Q: What are the target and the starting binder?

A: The target is a HicB-family antitoxin from a Lactobacillus toxin-antitoxin system, possibly one domain of it: MGVLSYKGYYGTIETEDDFLIGHVLGLKNTIISYEGATVKELKRDFKNGIDDYLDSCQIDHTVPEK

The starting design is an 80-residue minibinder: SSSSDDDNSGNKIIYVNKEKLNLIKEVLKEKGVEVKSNKDLKKKVPEAADILKKSDDDDDEDVRRAKALIKNLKKVIESS

This is the structural model for those sequences.
């Protein structure tokens, strides 16, 4: 299986029933989870999850985990 | 010491994007589980996983998506 990458984050690609799922790797205090019915949807959901996380960090004035 | 303030399960912050959070909120509300936020979702994941696992609503794509997402969250929380 390949690994997703976006803005320096990497995420898994796994299967669950009829869907693709995954989570961002290397984070100690954060879980970023995503899913999609297709690889295109999964990639979009992965990117959206990271963007939401980064936006939350910016609002809170915290440094994103890497 | 015995303290009820120990928060092992509260150490990690869950992020699902806004669209997925709304999906989960709607699906679980119909099943009798109210989720208000990502933080509240983390507390509800075990209950939600059990309820969705027992559900016969797999005709509904939203239910199937919520089920898959909740299974994934439960797995990641337990393995981290």
């Amino acid at each position: 299986m390949g690994v997703l990458s976006y803005k320096g984050y990497y995420g898994t690609i796994e299967t669950e029933d009829d869907f693709l799922i995954g989570h961002v790797l290397g984070l100690k205090n954060t879980i970023i989870s995503y899913e999609g019915a297709t690889v295109k949807e999964l990639k979009r959901d992965f990117k959206n999850g990271i963007d939401d996380y980064l936006d939350s960090c910016q609002i809170d004035h915290t440094v994103p985990e890497k | 010491s015995s303290s009820s303030d120990d928060d092992n399960s509260g150490n990690k912050i869950i992020y699902v994007n806004k669209e997925k959070l709304n999906l989960i909120k709607e699906v679980l509300k119909e099943k009798g589980v109210e989720v208000k936020s990502n933080k509240d979702l983390k507390k509800k994941v075990p209950e939600a996983a059990d309820i969705l696992k027992k559900s016969d609503d797999d005709d509904d794509e939203d239910v199937r998506r919520a089920k898959a997402l909740i299974k994934n969250l439960k797995k990641v929380i337990e393995s981290s």

All structures and binding outcomes here are computed by a model, not measured.

Q: Where does the binder sit?

A: Its first strand pairs with the target strand carrying I31 and S33. The following loop and the start of helix 1 meet target E35, D45, N48 and D52. Binder helix 3 crosses the target's sheet, covering F19, I21 and H23 beside the acidic E14, E16 and D17.

Q: Does K20R bring about stronger binding than the starting design, our initial parent sequence?

A: No, predicted binding is about equal, so lysine stays. In binder helix 1, K20 forms salt bridges with target E35 and D45. Arginine preserves both, although it comes near the like-charged target R44.

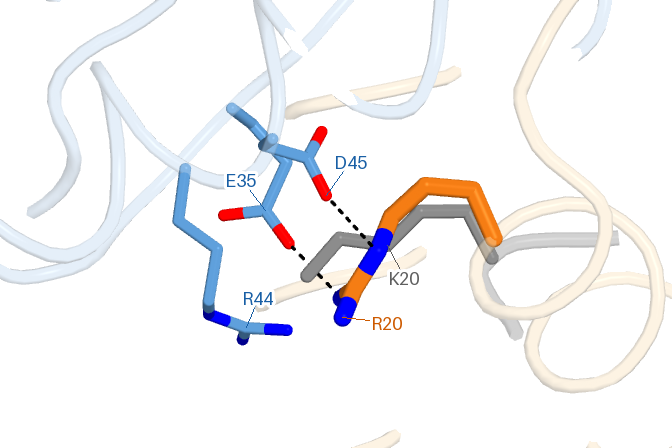
K20R beside target E35, R44 and D45, with the old side chain gray, the new one orange and target residues blue. Dashes in these pictures mark polar contacts in a single prediction; the text counts only contacts that most of the models share.

Q: Is A68F favourable or unfavourable for binding?

A: Unfavourable in the prediction. A68, in helix 3, rests against target F19. Phenylalanine also reaches target I21 and E35, but binder Y15 loses its backbone hydrogen bond to target S33, and binder R64 leaves target F19. The ring may be too bulky for the gap.

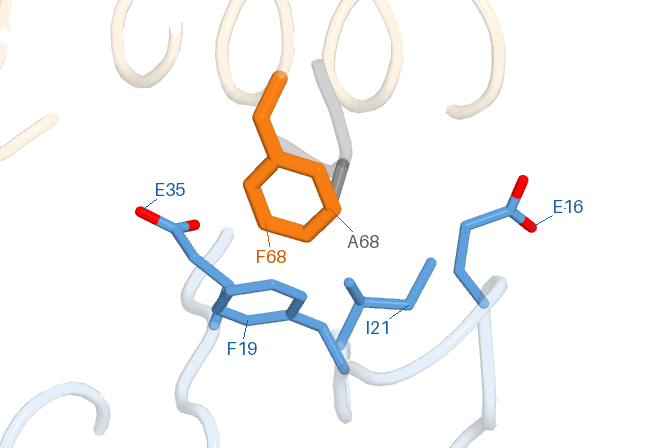
A68F with target E16, F19, I21 and E35.

Q: Is K20F likely to strengthen binding?

A: No, it is predicted to weaken it. The ring still touches target E35, but gives up the salt bridges to E35 and D45, which suggests that this acidic patch needs a positive partner.

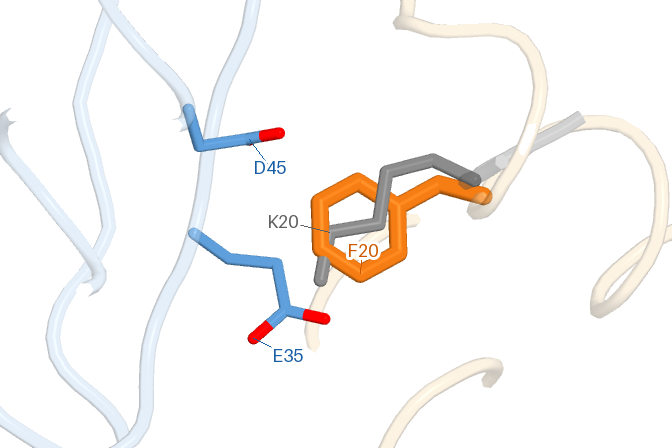
K20F with target E35 and D45.

Q: Is the effect of I77F on affinity positive, negative or null?

A: Essentially null, as modelled. I77, in helix 3, only grazes target I31. Phenylalanine makes fuller contact, but binder I14 loses its own contact with that residue, so the two may cancel. The parent sequence is unchanged.

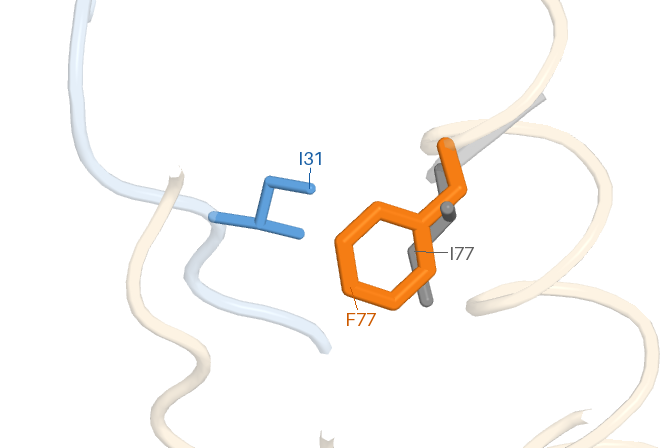
I77F with target I31.

Q: Does K18Y cost us anything in binding?

A: No, predicted binding holds, though without a gain that would carry it forward. Binder K18, in helix 1, hydrogen-bonds to target D52 through its backbone, which tyrosine does equally well.

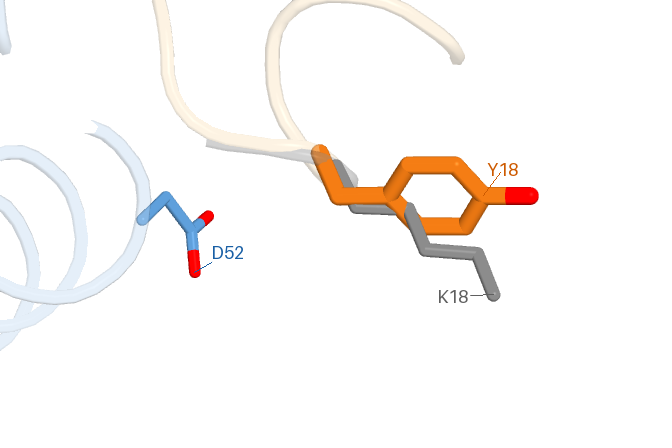
K18Y with target D52.

Q: Does Y15H give stronger binding than the parent sequence?

A: Yes, stronger binding is predicted, and this mutant becomes the parent sequence. Y15, on the binder's strand, lies against target T30, Y53 and S56. Histidine keeps the backbone pairing with target I31 and S33, trades the T30 and S56 contacts for D52, and hydrogen-bonds to the backbone of Y53 while still touching that residue. A smaller polar ring seems to suit this spot beside the target helix.

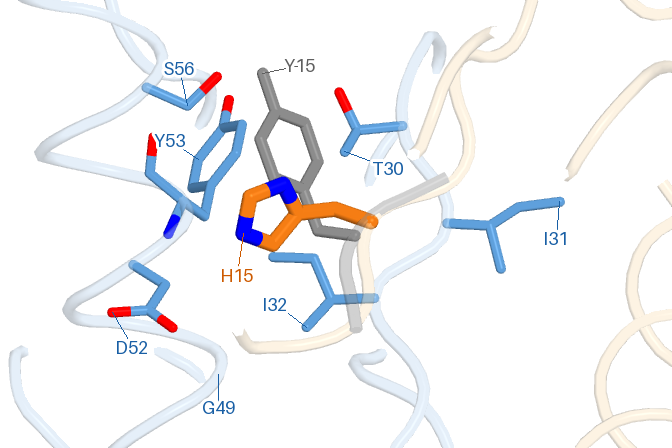
Y15H with target T30, I31, D52, Y53 and S56.

Q: Would you call N17S favourable or unfavourable?

A: Favourable, by the model, and it joins Y15H in the parent sequence. In the binder loop after the strand, serine keeps asparagine's hydrogen bond to target D45 and its contact with N48, but lets go of D52. Binder K12 and K20 gain hydrogen bonds to the target backbone, and binder V16 meets target S33. The shorter side chain may let this whole segment settle closer.

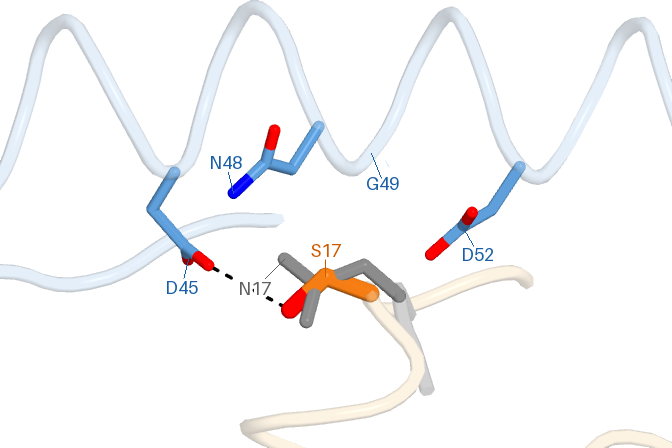
N17S with target D45, N48, G49 and D52.

Q: Is K18R likely to strengthen binding?

A: No, it is predicted to be neutral, so lysine remains. Arginine loses lysine's close packing against target D52 but keeps the backbone hydrogen bond. As with tyrosine, the backbone appears to do the work.

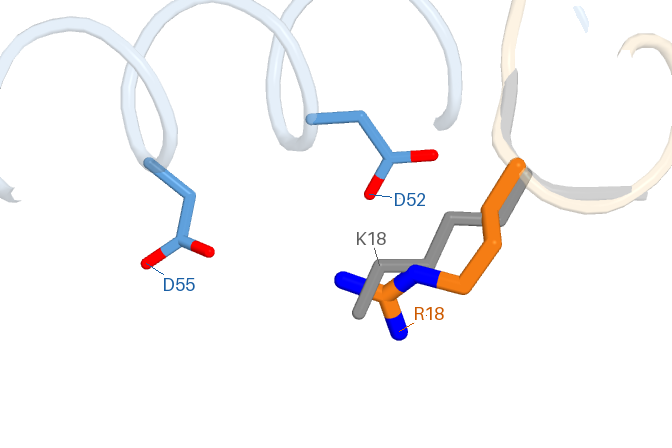
K18R with target D52 and D55.

Q: What is the effect of R65L on affinity?

A: Positive in the prediction, so it enters the parent sequence. R65, in helix 3, touches target F19, E35 and A37 and forms salt bridges with E35 and E41. Leucine retains only the F19 contact, and binder K20 also loses its bridge to E35. However, binder R64 gains a salt bridge with target D18, and binder N72 gains hydrogen bonds to target E35 and the Y34 backbone. A compact hydrophobic residue against the aromatic ring may seat the helix better, outweighing the lost charge pairs.

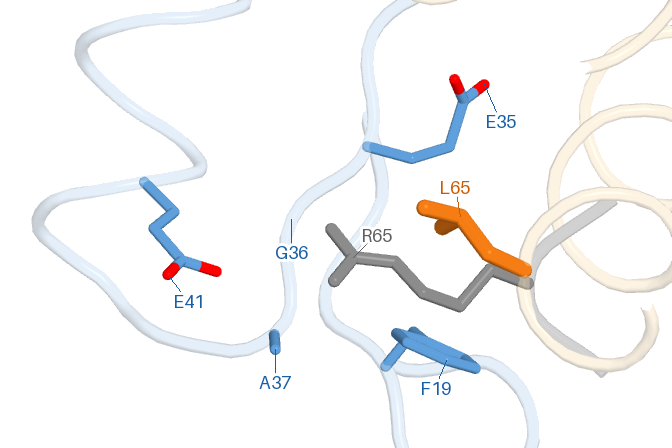
R65L with target F19, E35, A37 and E41.

Q: Does K20T cost us any binding?

A: Yes, the predicted loss is large. Threonine hydrogen-bonds to target E35 and D45, but lysine's salt bridge to D45 disappears, as does the one between binder K71 and target E16. A short, neutral side chain seems a poor substitute for a long, positive one here.

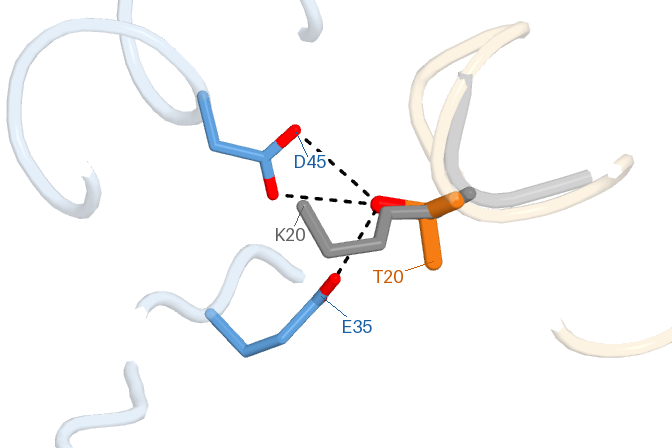
K20T with target E35 and D45.

Q: Does N72D make binding stronger?

A: No, modelled binding weakens. From helix 3, N72 hydrogen-bonds to target E35 and the backbone of G22 and Y34. Aspartate still touches target I21 but loses those bonds, probably because it lacks the amide's hydrogen donor. It also brings negative charge near target E14, which loses its salt bridge with binder K75.

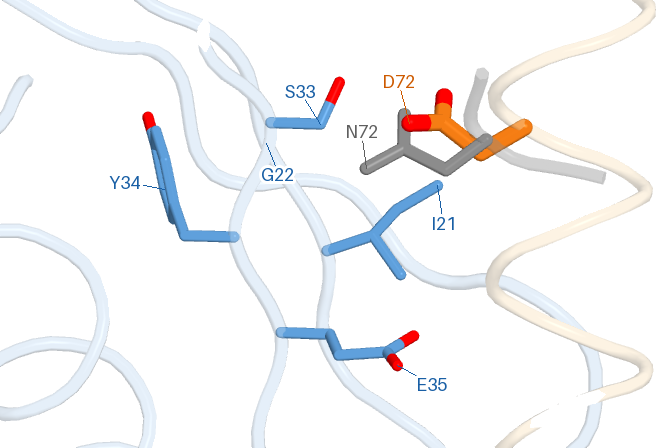
N72D with target I21, G22, Y34 and E35.

Q: Is K75R favourable or unfavourable?

A: Neither; it looks neutral in the model and is not kept. K75, in helix 3, forms salt bridges with target E14 and E16, whereas arginine pairs only with E16. Keeping a positive charge beside these acids may be enough.

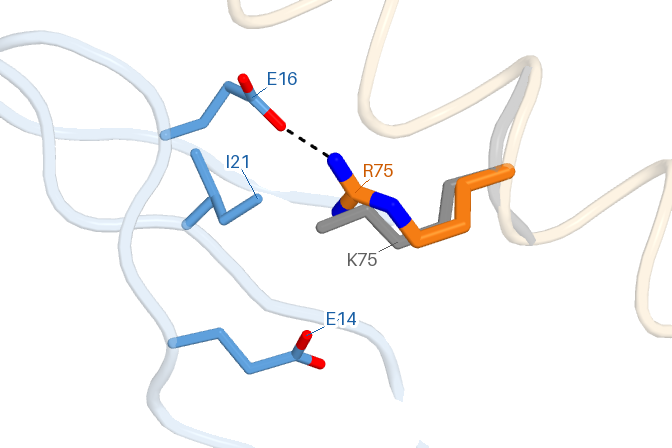
K75R with target E14, E16 and I21.

Q: Is R64Y likely to strengthen binding?

A: No, weaker binding is expected. Tyrosine maintains this helix 3 position's contact with target F19 but cannot replace arginine's salt bridge to D18. Binder E61 also comes away from target F19. Gains around binder H15 and K20 apparently do not compensate.

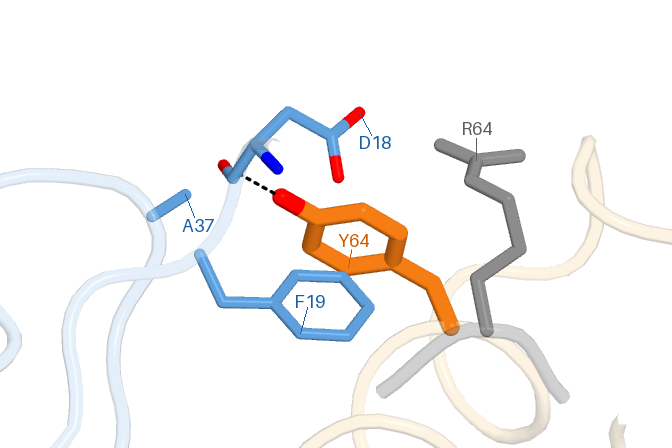
R64Y with target D18, F19 and A37.

Q: Is the effect of K20D positive, negative or null?

A: Strongly negative, as computed. Lysine's salt bridge to target D45 and hydrogen bond to the E35 backbone give way to a negative charge close to both acids, so repulsion is the likely cause. Binder N72 also loses its bonds to target Y34 and E35, turning to S33.

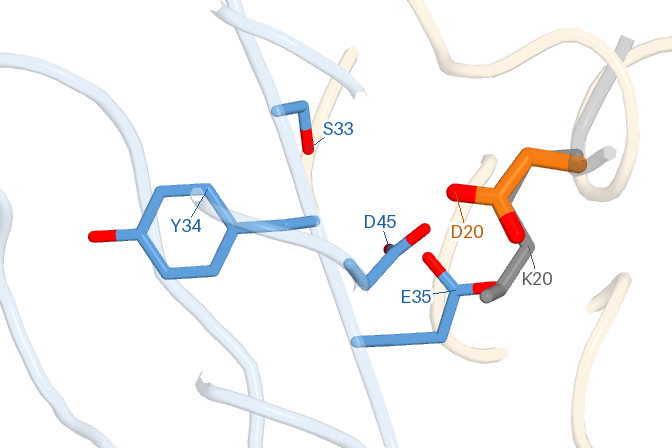
K20D with target S33, Y34, E35 and D45.

Q: Does K12P cost us anything?

A: No, predicted binding holds about level, and the parent sequence stays. In the loop before the binder's strand, proline drops lysine's hydrogen bond to the target L27 backbone and its contact with K28, but still lies against N29, T30 and I31. The lost contacts seem dispensable.

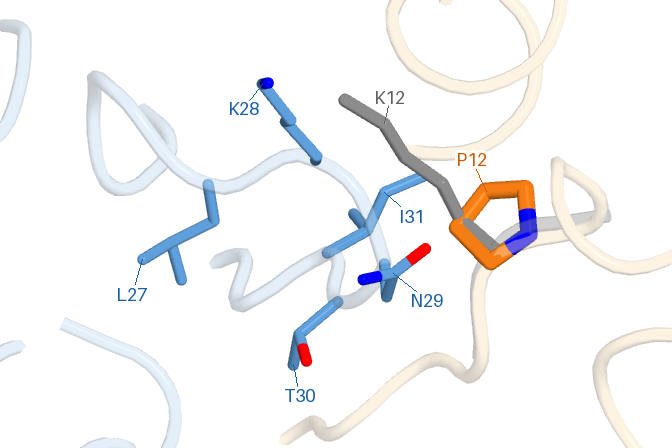
K12P with target L27, K28, N29, T30 and I31.

Q: Does L69R bring about stronger binding?

A: No, it is predicted to weaken binding. L69, in helix 3, rests against target E35, and arginine adds salt bridges to E35 and D45. Yet binder S17 loses its hold on target D45 and N48, and binder H15 loses its backbone bond to target S33, despite new contacts with the target helix. Arginine may crowd a patch that binder S17 and K20 already occupy.

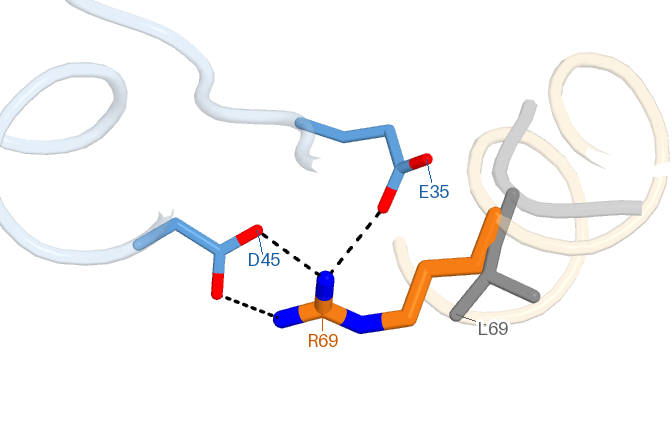
L69R with target E35 and D45.

Q: Which design is best overall?

A: Y15H+N17S+R65L, which is predicted to bind far better than the start, with a confidently modelled interface: SSSSDDDNSGNKIIHVSKEKLNLIKEVLKEKGVEVKSNKDLKKKVPEAADILKKSDDDDDEDVRLAKALIKNLKKVIESS

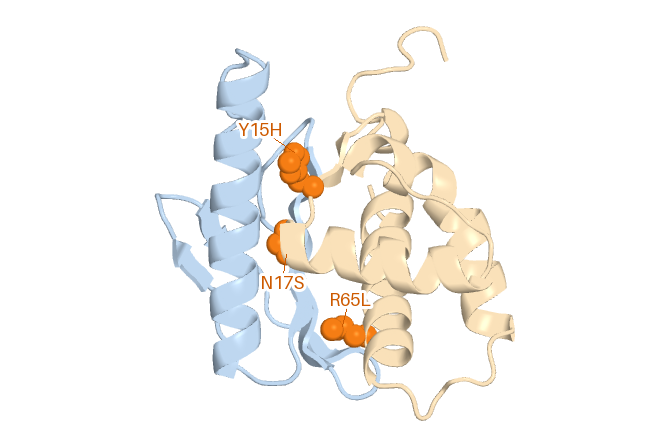
The final complex, with the target pale blue, the binder pale orange and side chains that differ from the start as orange spheres.

Q: What does this target want from a binder?

A: The predictions favor a strand paired with the target's N29 to S33 backbone through binder positions 13 and 15, with histidine over tyrosine at 15 and a small hydrogen-bonding serine at 17. Binder position 20 needs a long, positive side chain facing target E35 and D45; aromatic, short polar and acidic replacements all fare worse.

Along binder helix 3, they favor compact hydrophobic residues, L65 and A68 against target F19 and L69 against E35, with a neutral amide at 72 and positive charges at 64 and 75 facing the acidic rim. Binder positions 12, 18 and 77 tolerate the substitutions tried. Avoid aromatic rings at binder 64 and 68, negative charge at 20 and 72, and arginine at 65 or 69, where extra salt bridges come with weaker predicted binding.